Engineer: The target is the bacterial Clp protease adapter protein ClpS: MGVSDTATRTQPRTQTRTPPQYKVLLLNDDYTPMDFVVEVLMRFFGKSELEAVRVMLEVHHAGVGVAGVYPFEIAETKVAQVTRAAQQAEYPLQCTLEPE

The starting nanobody is: EVQLLESGGGEVQPGGSLRLSCAASGFTSSIFSMSWYRQAPGKQREWVSVIILGVNTRYAESVKGRFTISRDNAKNTLYLQMSSLRAEDTAVYYCTSVVRIGAGILDLEEYWGQGTLVTVKP

Predicted complex (target, then binder):
């Protein structure tokens, strides 16, 4: 009995192979600087400078912006990373997730 | 120094139209966004519309389908075409811009105009 038999028999395959996706959202506030939001987007969401500025401006003006779309577990990790960075910098930046 | 100068406000009847203009001058070459906000008497300032990076337009839900934001890059002028105006659109309208002001990756400033009054008669 090879290792492949164990992995195959213990992990049933579902009819869908695409896990549900979640938007990671940044919320505007009056205290978090624009440059911190850009830094978060570049560092944790892999945005180029112009993409990070675009998302930051959506957050700044429209009140909310989509930082990225991921399966639930990855989206949770991104929210935790942003929340920790904001807490360490003493900014009230809020980060949430919702189904796509 | 960066300056934003709004014009085109005035009195209009319900259902009427106005076109606001915002002339921008004195900026660096990197305008990241231009937007409109408004403030009615006794109320908080609210966002109306934005153009981001010259191409991405967004609108507040209250104005979608009635207002159109546009920009003439050759004249560095932002416009807000307002139609189907209602009494609740009465406000001072402000032009704003977010601009990169230096060589630093995050040297950003937000500039505001003095405002132009729009009155929609009840």
């Amino acid at each position: 009995m090879g290792v492949s038999d164990t992995a195959t028999r213990t992990q049933p395959r579902t009819q869908t192979r695409t896990p549900p996706q979640y938007k990671v959202l940044l919320l505007n506030d009056d205290y978090t600087p624009m440059d911190f939001v850009v830094e978060v987007l570049m560092r944790f969401f892999g945005k180029s400078e112009l993409e990070a500025v675009r998302v930051m401006l959506e957050v700044h003006h429209a009140g909310v912006g989509v930082a990225g779309v991921y399966p639930f577990e990855i989206a949770e990790t991104k929210v935790a990373q942003v929340t920790r960075a904001a807490q360490q910098a003493e900014y009230p930046l809020q980060c949430t997730l919702e189904p796509e | 120094e960066v300056q934003l100068l709004e014009s085109g406000g005035g009195e209009v009847q319900p259902g009427g139209s106005l076109r606001l203009s915002c002339a921008a001058s004195g900026f660096t070459s990197s305008i990241f966004s231009m937007s409109w906000y408004r403030q009615a008497p006794g109320k908080q300032r609210e966002w109306v519309s934005v153009i981001i990076l010259g191409v991405n337009t967004r609108y507040a839900e209250s104005v979608k389908g009635r207002f159109t934001i546009s920009r003439d890059n050759a004249k560095n002028t932002l416009y807000l075409q307002m139609s189907s105006l209602r009494a609740e659109d009465t406000a001072v309208y402000y032009c704003t811009s977010v601009v990169r002001i230096g060589a630093g990756i995050l040297d950003l400033e937000e500039y505001w105009g003095q405002g132009t009054l729009v009155t929609v008669k009840p």

How does it sit on the target?

Analyst: Structures and binding outcomes here are all predicted by a model, and none is measured in an assay. Numbering is sequential along each chain, not by an antibody scheme.

The nanobody covers a helical surface. Its Ser33, Tyr37, Trp47 and Val50 surround target His61, while its Glu110 hydrogen-bonds to target His60. In CDR1, Phe32 rests on target Val53. In CDR2, Ile52 and Leu53 together cover target Leu50, Arg54, Leu57 and Glu58. CDR3 lays Val98, Ile105, Leu106 and Leu108 across a patch including target Met34, Val38 and Glu49.

Engineer: What does R100Y do in CDR3?

Analyst: It brings a large predicted loss. Binder Arg100 has no steady target contact, yet with tyrosine the nanobody cannot be placed reliably. The contacts do not explain this, and the starting design remains the current lead.

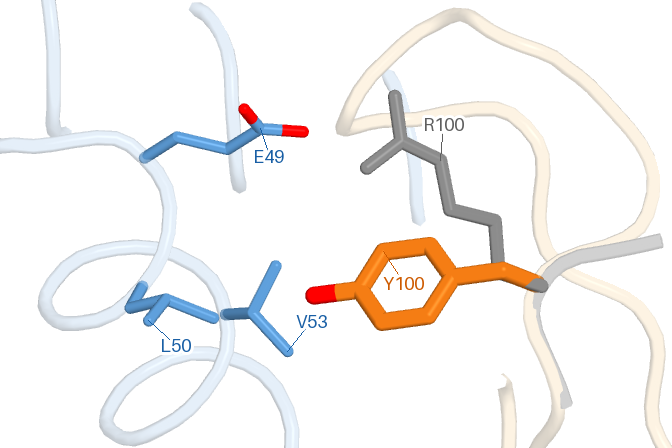
R100Y is shown near target Glu49, Leu50 and Val53, with the old side chain gray, the new one orange and target residues blue. The close-ups each come from a single predicted structure, whose polar contacts are dashed; the description keeps to bonds found in a majority of the models.

Engineer: And L53N in CDR2?

Analyst: Predicted binding is weaker. Binder Leu53 lies against target Leu50 and Arg54, and with asparagine the pose becomes uncertain. A polar amide probably suits that leucine and the arginine's hydrocarbon stem poorly.

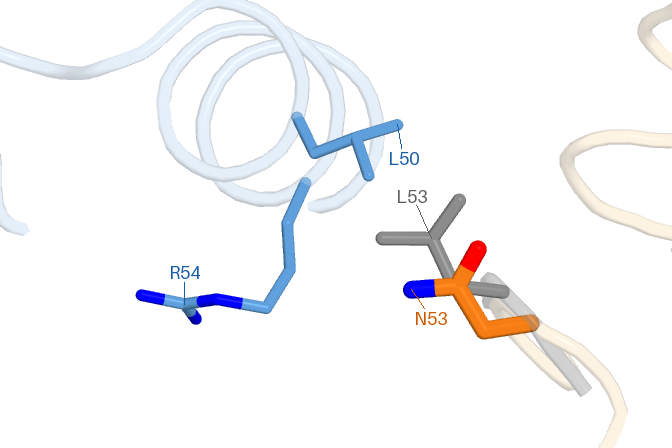
L53N is shown with target Leu50 and Arg54.

Engineer: What about N56Y, in the same loop?

Analyst: This mutation is computed to be favorable and joins the current lead. Binder Asn56 only grazes target Arg54, whereas tyrosine settles against it. An aromatic ring offers arginine a broad, flat surface, which plausibly accounts for the gain.

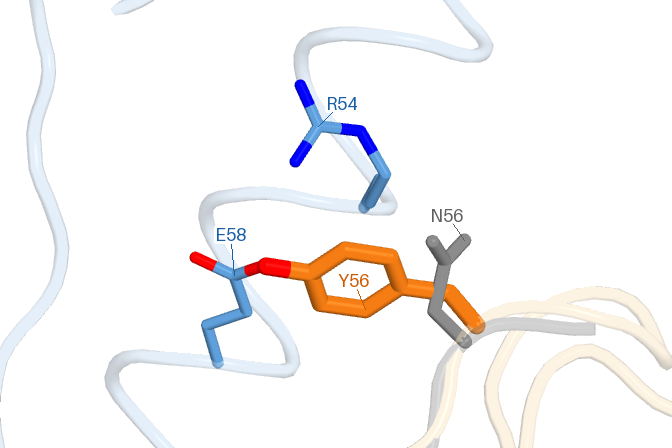
N56Y appears beside target Arg54 and Glu58.

Engineer: How does I52V/E110M fare?

Analyst: It is far inferior by the score. Binder Ile52 spans target Arg54, Leu57 and Glu58, and binder Glu110 both touches and hydrogen-bonds to target His60. Valine shortens the first side chain, methionine removes the second's carboxylate, and no dependable pose emerges. Either change could be responsible.

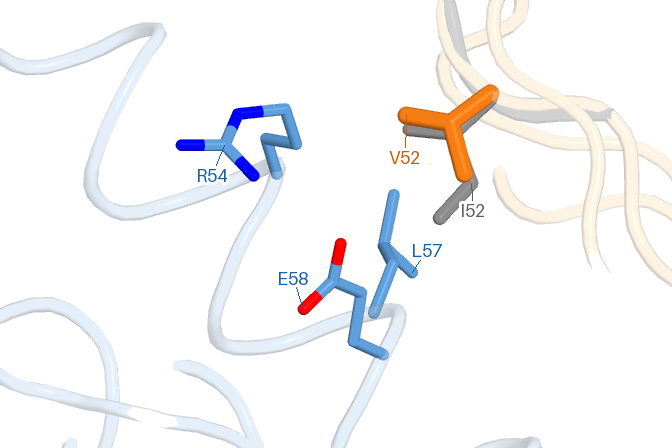
I52V is drawn with target Arg54, Leu57 and Glu58.

Engineer: What happens with S33R/L106V?

Analyst: The pair is predicted to destabilize the complex greatly. Binder Ser33 fits against target Leu57 and hydrogen-bonds to target His61, while binder Leu106 reaches target Asp35 and Val38. The variant's placement is unresolved. Arginine may crowd the histidine, or valine may fall short of its partners, but this step cannot separate the two.

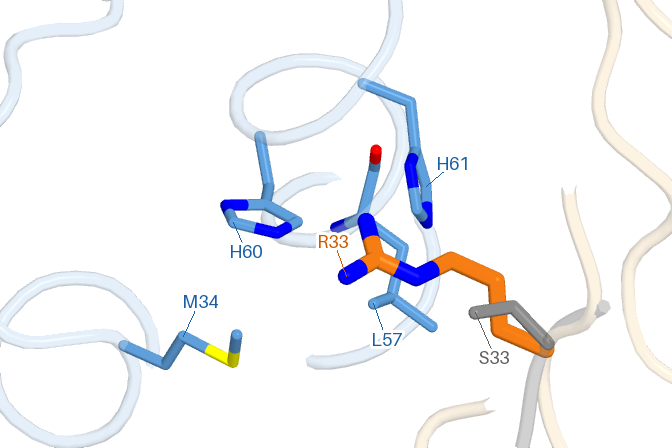
S33R appears among target Met34, Leu57, His60 and His61.

Engineer: And R58M/V98T, across CDR2 and CDR3?

Analyst: Predicted binding is much weaker. In the current lead, binder Arg58 forms a salt bridge with target Glu58, and binder Val98 sits on target Met34 and Leu57. Methionine gives up the charge, and threonine brings a hydroxyl to a greasy contact. Both are plausible costs, though there is no trustworthy pose to inspect.

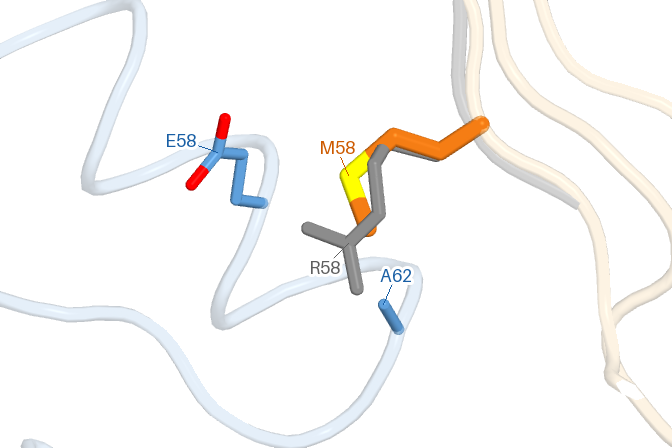
R58M is shown near target Glu58 and Ala62.

Engineer: What does the framework mutation V50Q give?

Analyst: It is computed to be strongly unfavorable. Binder Val50 presses on target His61, and with glutamine the model finds no convincing arrangement. The longer, polar side chain probably fits badly among the residues enclosing that histidine.

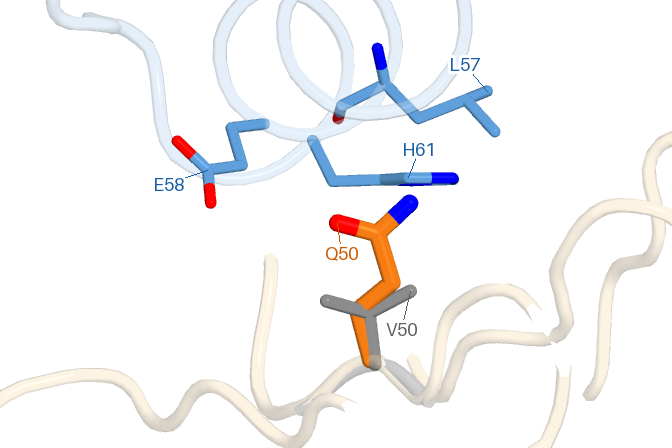
V50Q is drawn with target Leu57, Glu58 and His61.

Engineer: How about F32L in CDR1?

Analyst: Predicted binding is essentially unchanged, so the current lead stays. Binder Phe32 rests on target Val53, while leucine only brushes target Val53 and Leu57. Meanwhile binder Leu53, whose contact has loosened in the current lead, regains its packing against target Leu50. The aromatic ring appears dispensable.

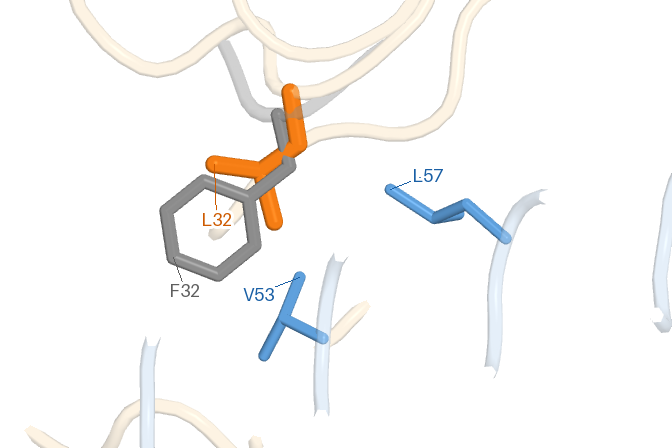
F32L appears beside target Val53 and Leu57.

Engineer: And the combination F32L/S35T?

Analyst: It is about level by the score and is not kept. Binder Leu32 and Leu53 behave as in the previous step. Binder Ser35 hydrogen-bonds to target His61, and threonine preserves that bond while adding packing, but binder Val98 loses touch with target Met34. These small shifts may cancel.

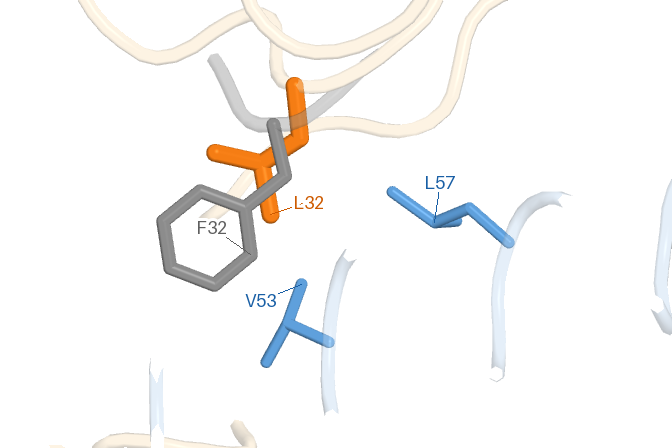
F32L, from F32L/S35T, is shown with target Val53 and Leu57.

Engineer: What comes of S35N/I105F?

Analyst: A large predicted loss follows. Binder Ser35 bonds to target His61, and binder Ile105 lies on target Glu49 and Val53 in the current lead. Both replacements are bulkier, so crowding at either site is possible, but the variant's pose is too uncertain to tell.

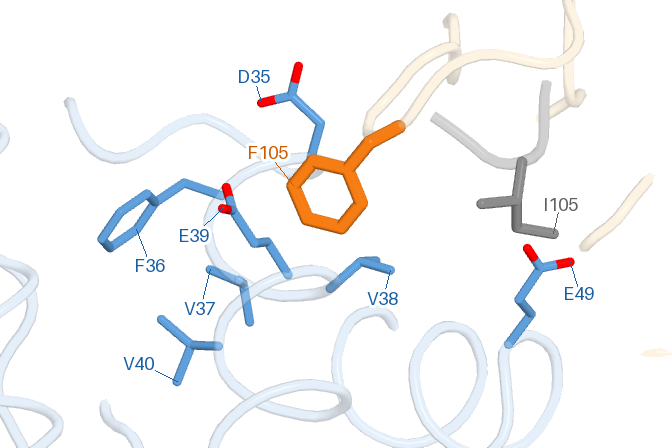
I105F is drawn with target residues including Asp35, Val38 and Glu49.

Engineer: What does I52Y do?

Analyst: The model predicts that it sharply destabilizes the complex. Isoleucine fits across target Arg54, Leu57 and Glu58, whereas tyrosine leaves no reliable binding geometry. Its ring is probably too large for that spot against the helix.

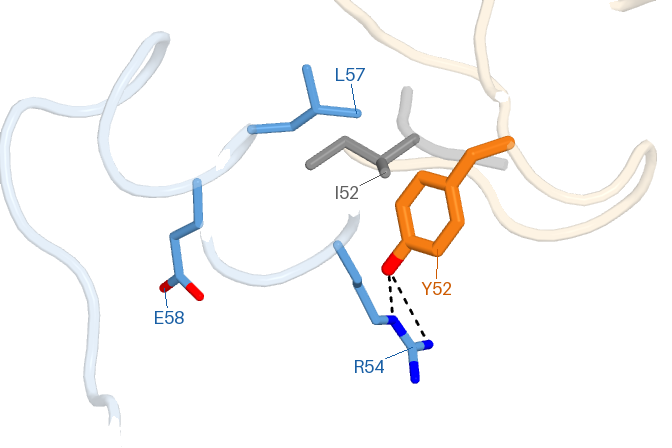
I52Y appears with target Arg54, Leu57 and Glu58.

Engineer: And L53M?

Analyst: This step is computed to be neutral, so leucine stays. Binder Leu53 only skims target Leu50 and Arg54 in the current lead. Methionine packs against both and against target Val53, but binder Ser35 loses its hydrogen bond to target His61. Alongside L53N, this suggests that nonpolar character matters more here than exact shape.

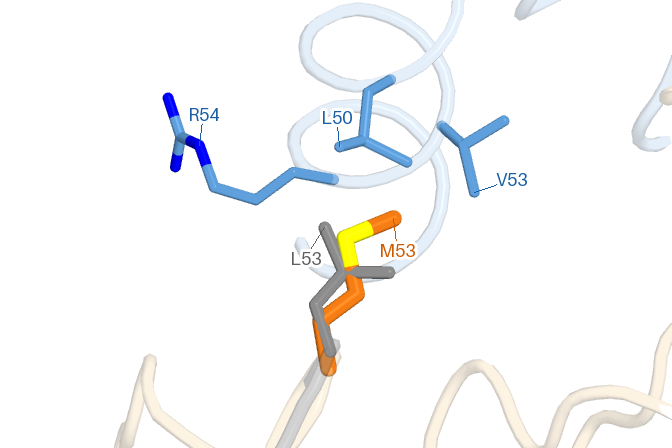
L53M is shown beside target Leu50, Val53 and Arg54.

Engineer: How does I52V/I105Y compare?

Analyst: By the score it is far inferior. Valine trims the binder side chain covering target Arg54, Leu57 and Glu58, while tyrosine enlarges the one on target Glu49 and Val53. The nanobody has no clear placement. Both pairs containing I52V fare badly, which casts suspicion on it without isolating it.

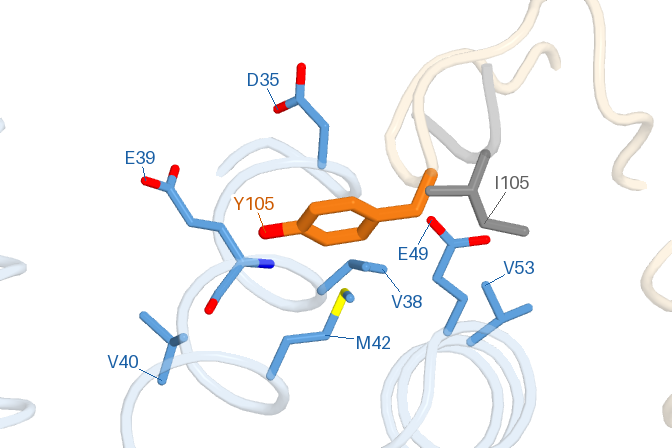
I105Y is drawn with target residues including Val38, Met42, Glu49 and Val53.

Engineer: What about F32L/S35G?

Analyst: Predicted binding is much stronger, and both mutations enter the current lead. Binder Leu32 again lightly touches target Val53 and Leu57, and binder Leu53 closes onto target Leu50. Glycine gives up the serine's hydrogen bond to target His61 and makes no steady contact.

Since F32L alone is neutral, the gain points to S35G, at least alongside Leu32. The contacts do not explain it. Removing the side chain might let neighboring binder residues settle better around the histidine.

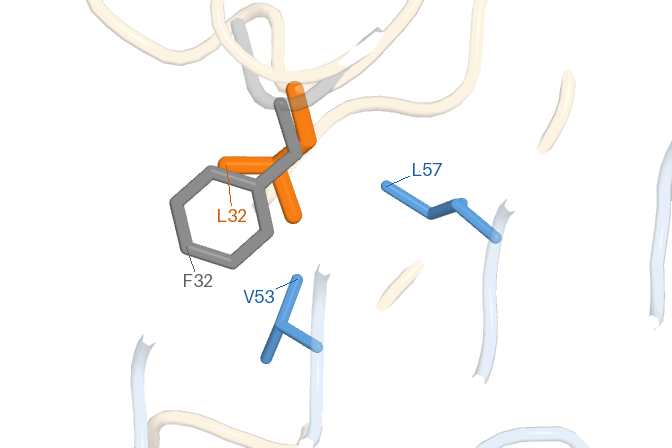
F32L, from F32L/S35G, appears with target Val53 and Leu57.

Engineer: What is the result of S33Y/L108P?

Analyst: It is computed to be highly unfavorable. Binder Ser33 engages target Leu57 and His61, and binder Leu108 covers target Met34, while the variant cannot be positioned with confidence. Tyrosine may overfill the serine's space, and proline may distort CDR3.

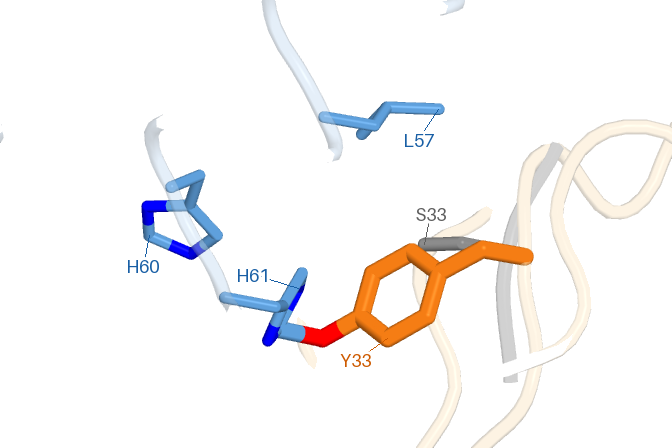
S33Y is shown with target Leu57, His60 and His61.

Engineer: And L53D/I105K?

Analyst: That pair is a predicted loss. Binder Leu53 packs against target Leu50 and Arg54, but aspartate keeps only a glancing contact with the arginine. Binder Ile105 covers target Glu49 and Val53, but lysine finds no steady partner. Opposite charges nearby yield no salt bridge at either site, suggesting that the lost nonpolar packing goes uncompensated.

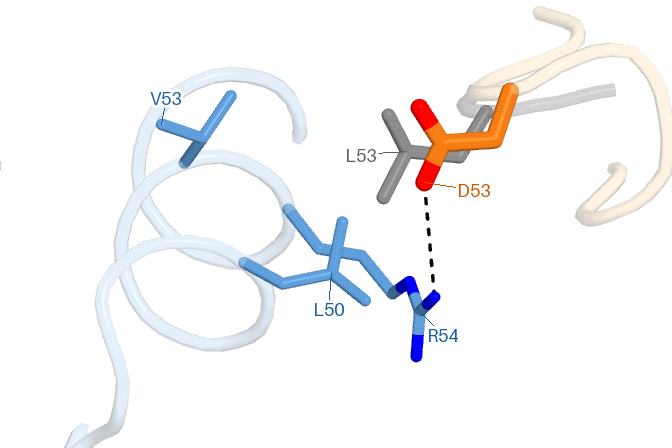
L53D appears near target Leu50, Val53 and Arg54.

Engineer: How does T57I/G104L fare?

Analyst: It is superior by the score and becomes the current lead. Neither binder position, 57 in CDR2 or 104 in CDR3, has a steady target contact before or after, so the contacts offer no explanation. An effect on loop shape is conceivable, and neither mutation can be credited alone.

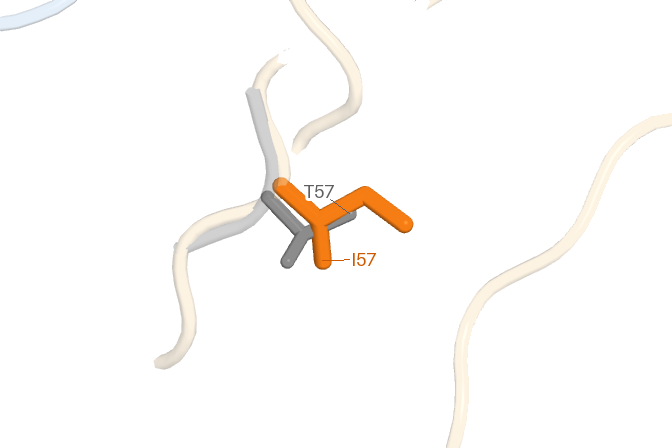
T57I is shown with no target residue close enough to draw.

Engineer: Which design is best overall?

Analyst: The one carrying F32L/S35G/N56Y/T57I/G104L, with a confidently modelled interface and much stronger predicted binding than the start: EVQLLESGGGEVQPGGSLRLSCAASGFTSSILSMGWYRQAPGKQREWVSVIILGVYIRYAESVKGRFTISRDNAKNTLYLQMSSLRAEDTAVYYCTSVVRIGALILDLEEYWGQGTLVTVKP

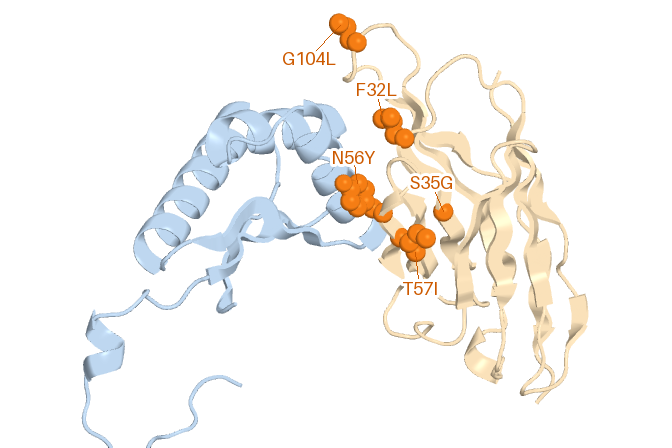
The final complex shows the target in pale blue and the binder in pale orange, with side chains that differ from the start as orange spheres.

Engineer: What does this target want from a binder?

Analyst: The predictions favor enclosing target His61 with a small, hydrogen-bonding Ser33, aromatic Tyr37 and Trp47, and compact Val50. Glycine is preferred at binder position 35, in the company of Leu32.

Along the same helix, they favor binder Ile52, a nonpolar leucine or methionine at 53, and aromatic Tyr56 against target Arg54. The best design also keeps binder Arg58 paired with target Glu58 and binder Glu110 with target His60. Its aliphatic Val98, Ile105, Leu106 and Leu108 cover the patch around target Met34, Val38 and Glu49. Evidence for these charged and CDR3 positions, and for Ser33, comes only from paired mutations.

The predictions argue against glutamine at binder position 50, tyrosine at 52, asparagine at 53 and tyrosine at 100, even though Arg100 has no steady target contact. Less certainly, they discourage bulk at 33, valine at 52, and aromatic residues or lysine at 105.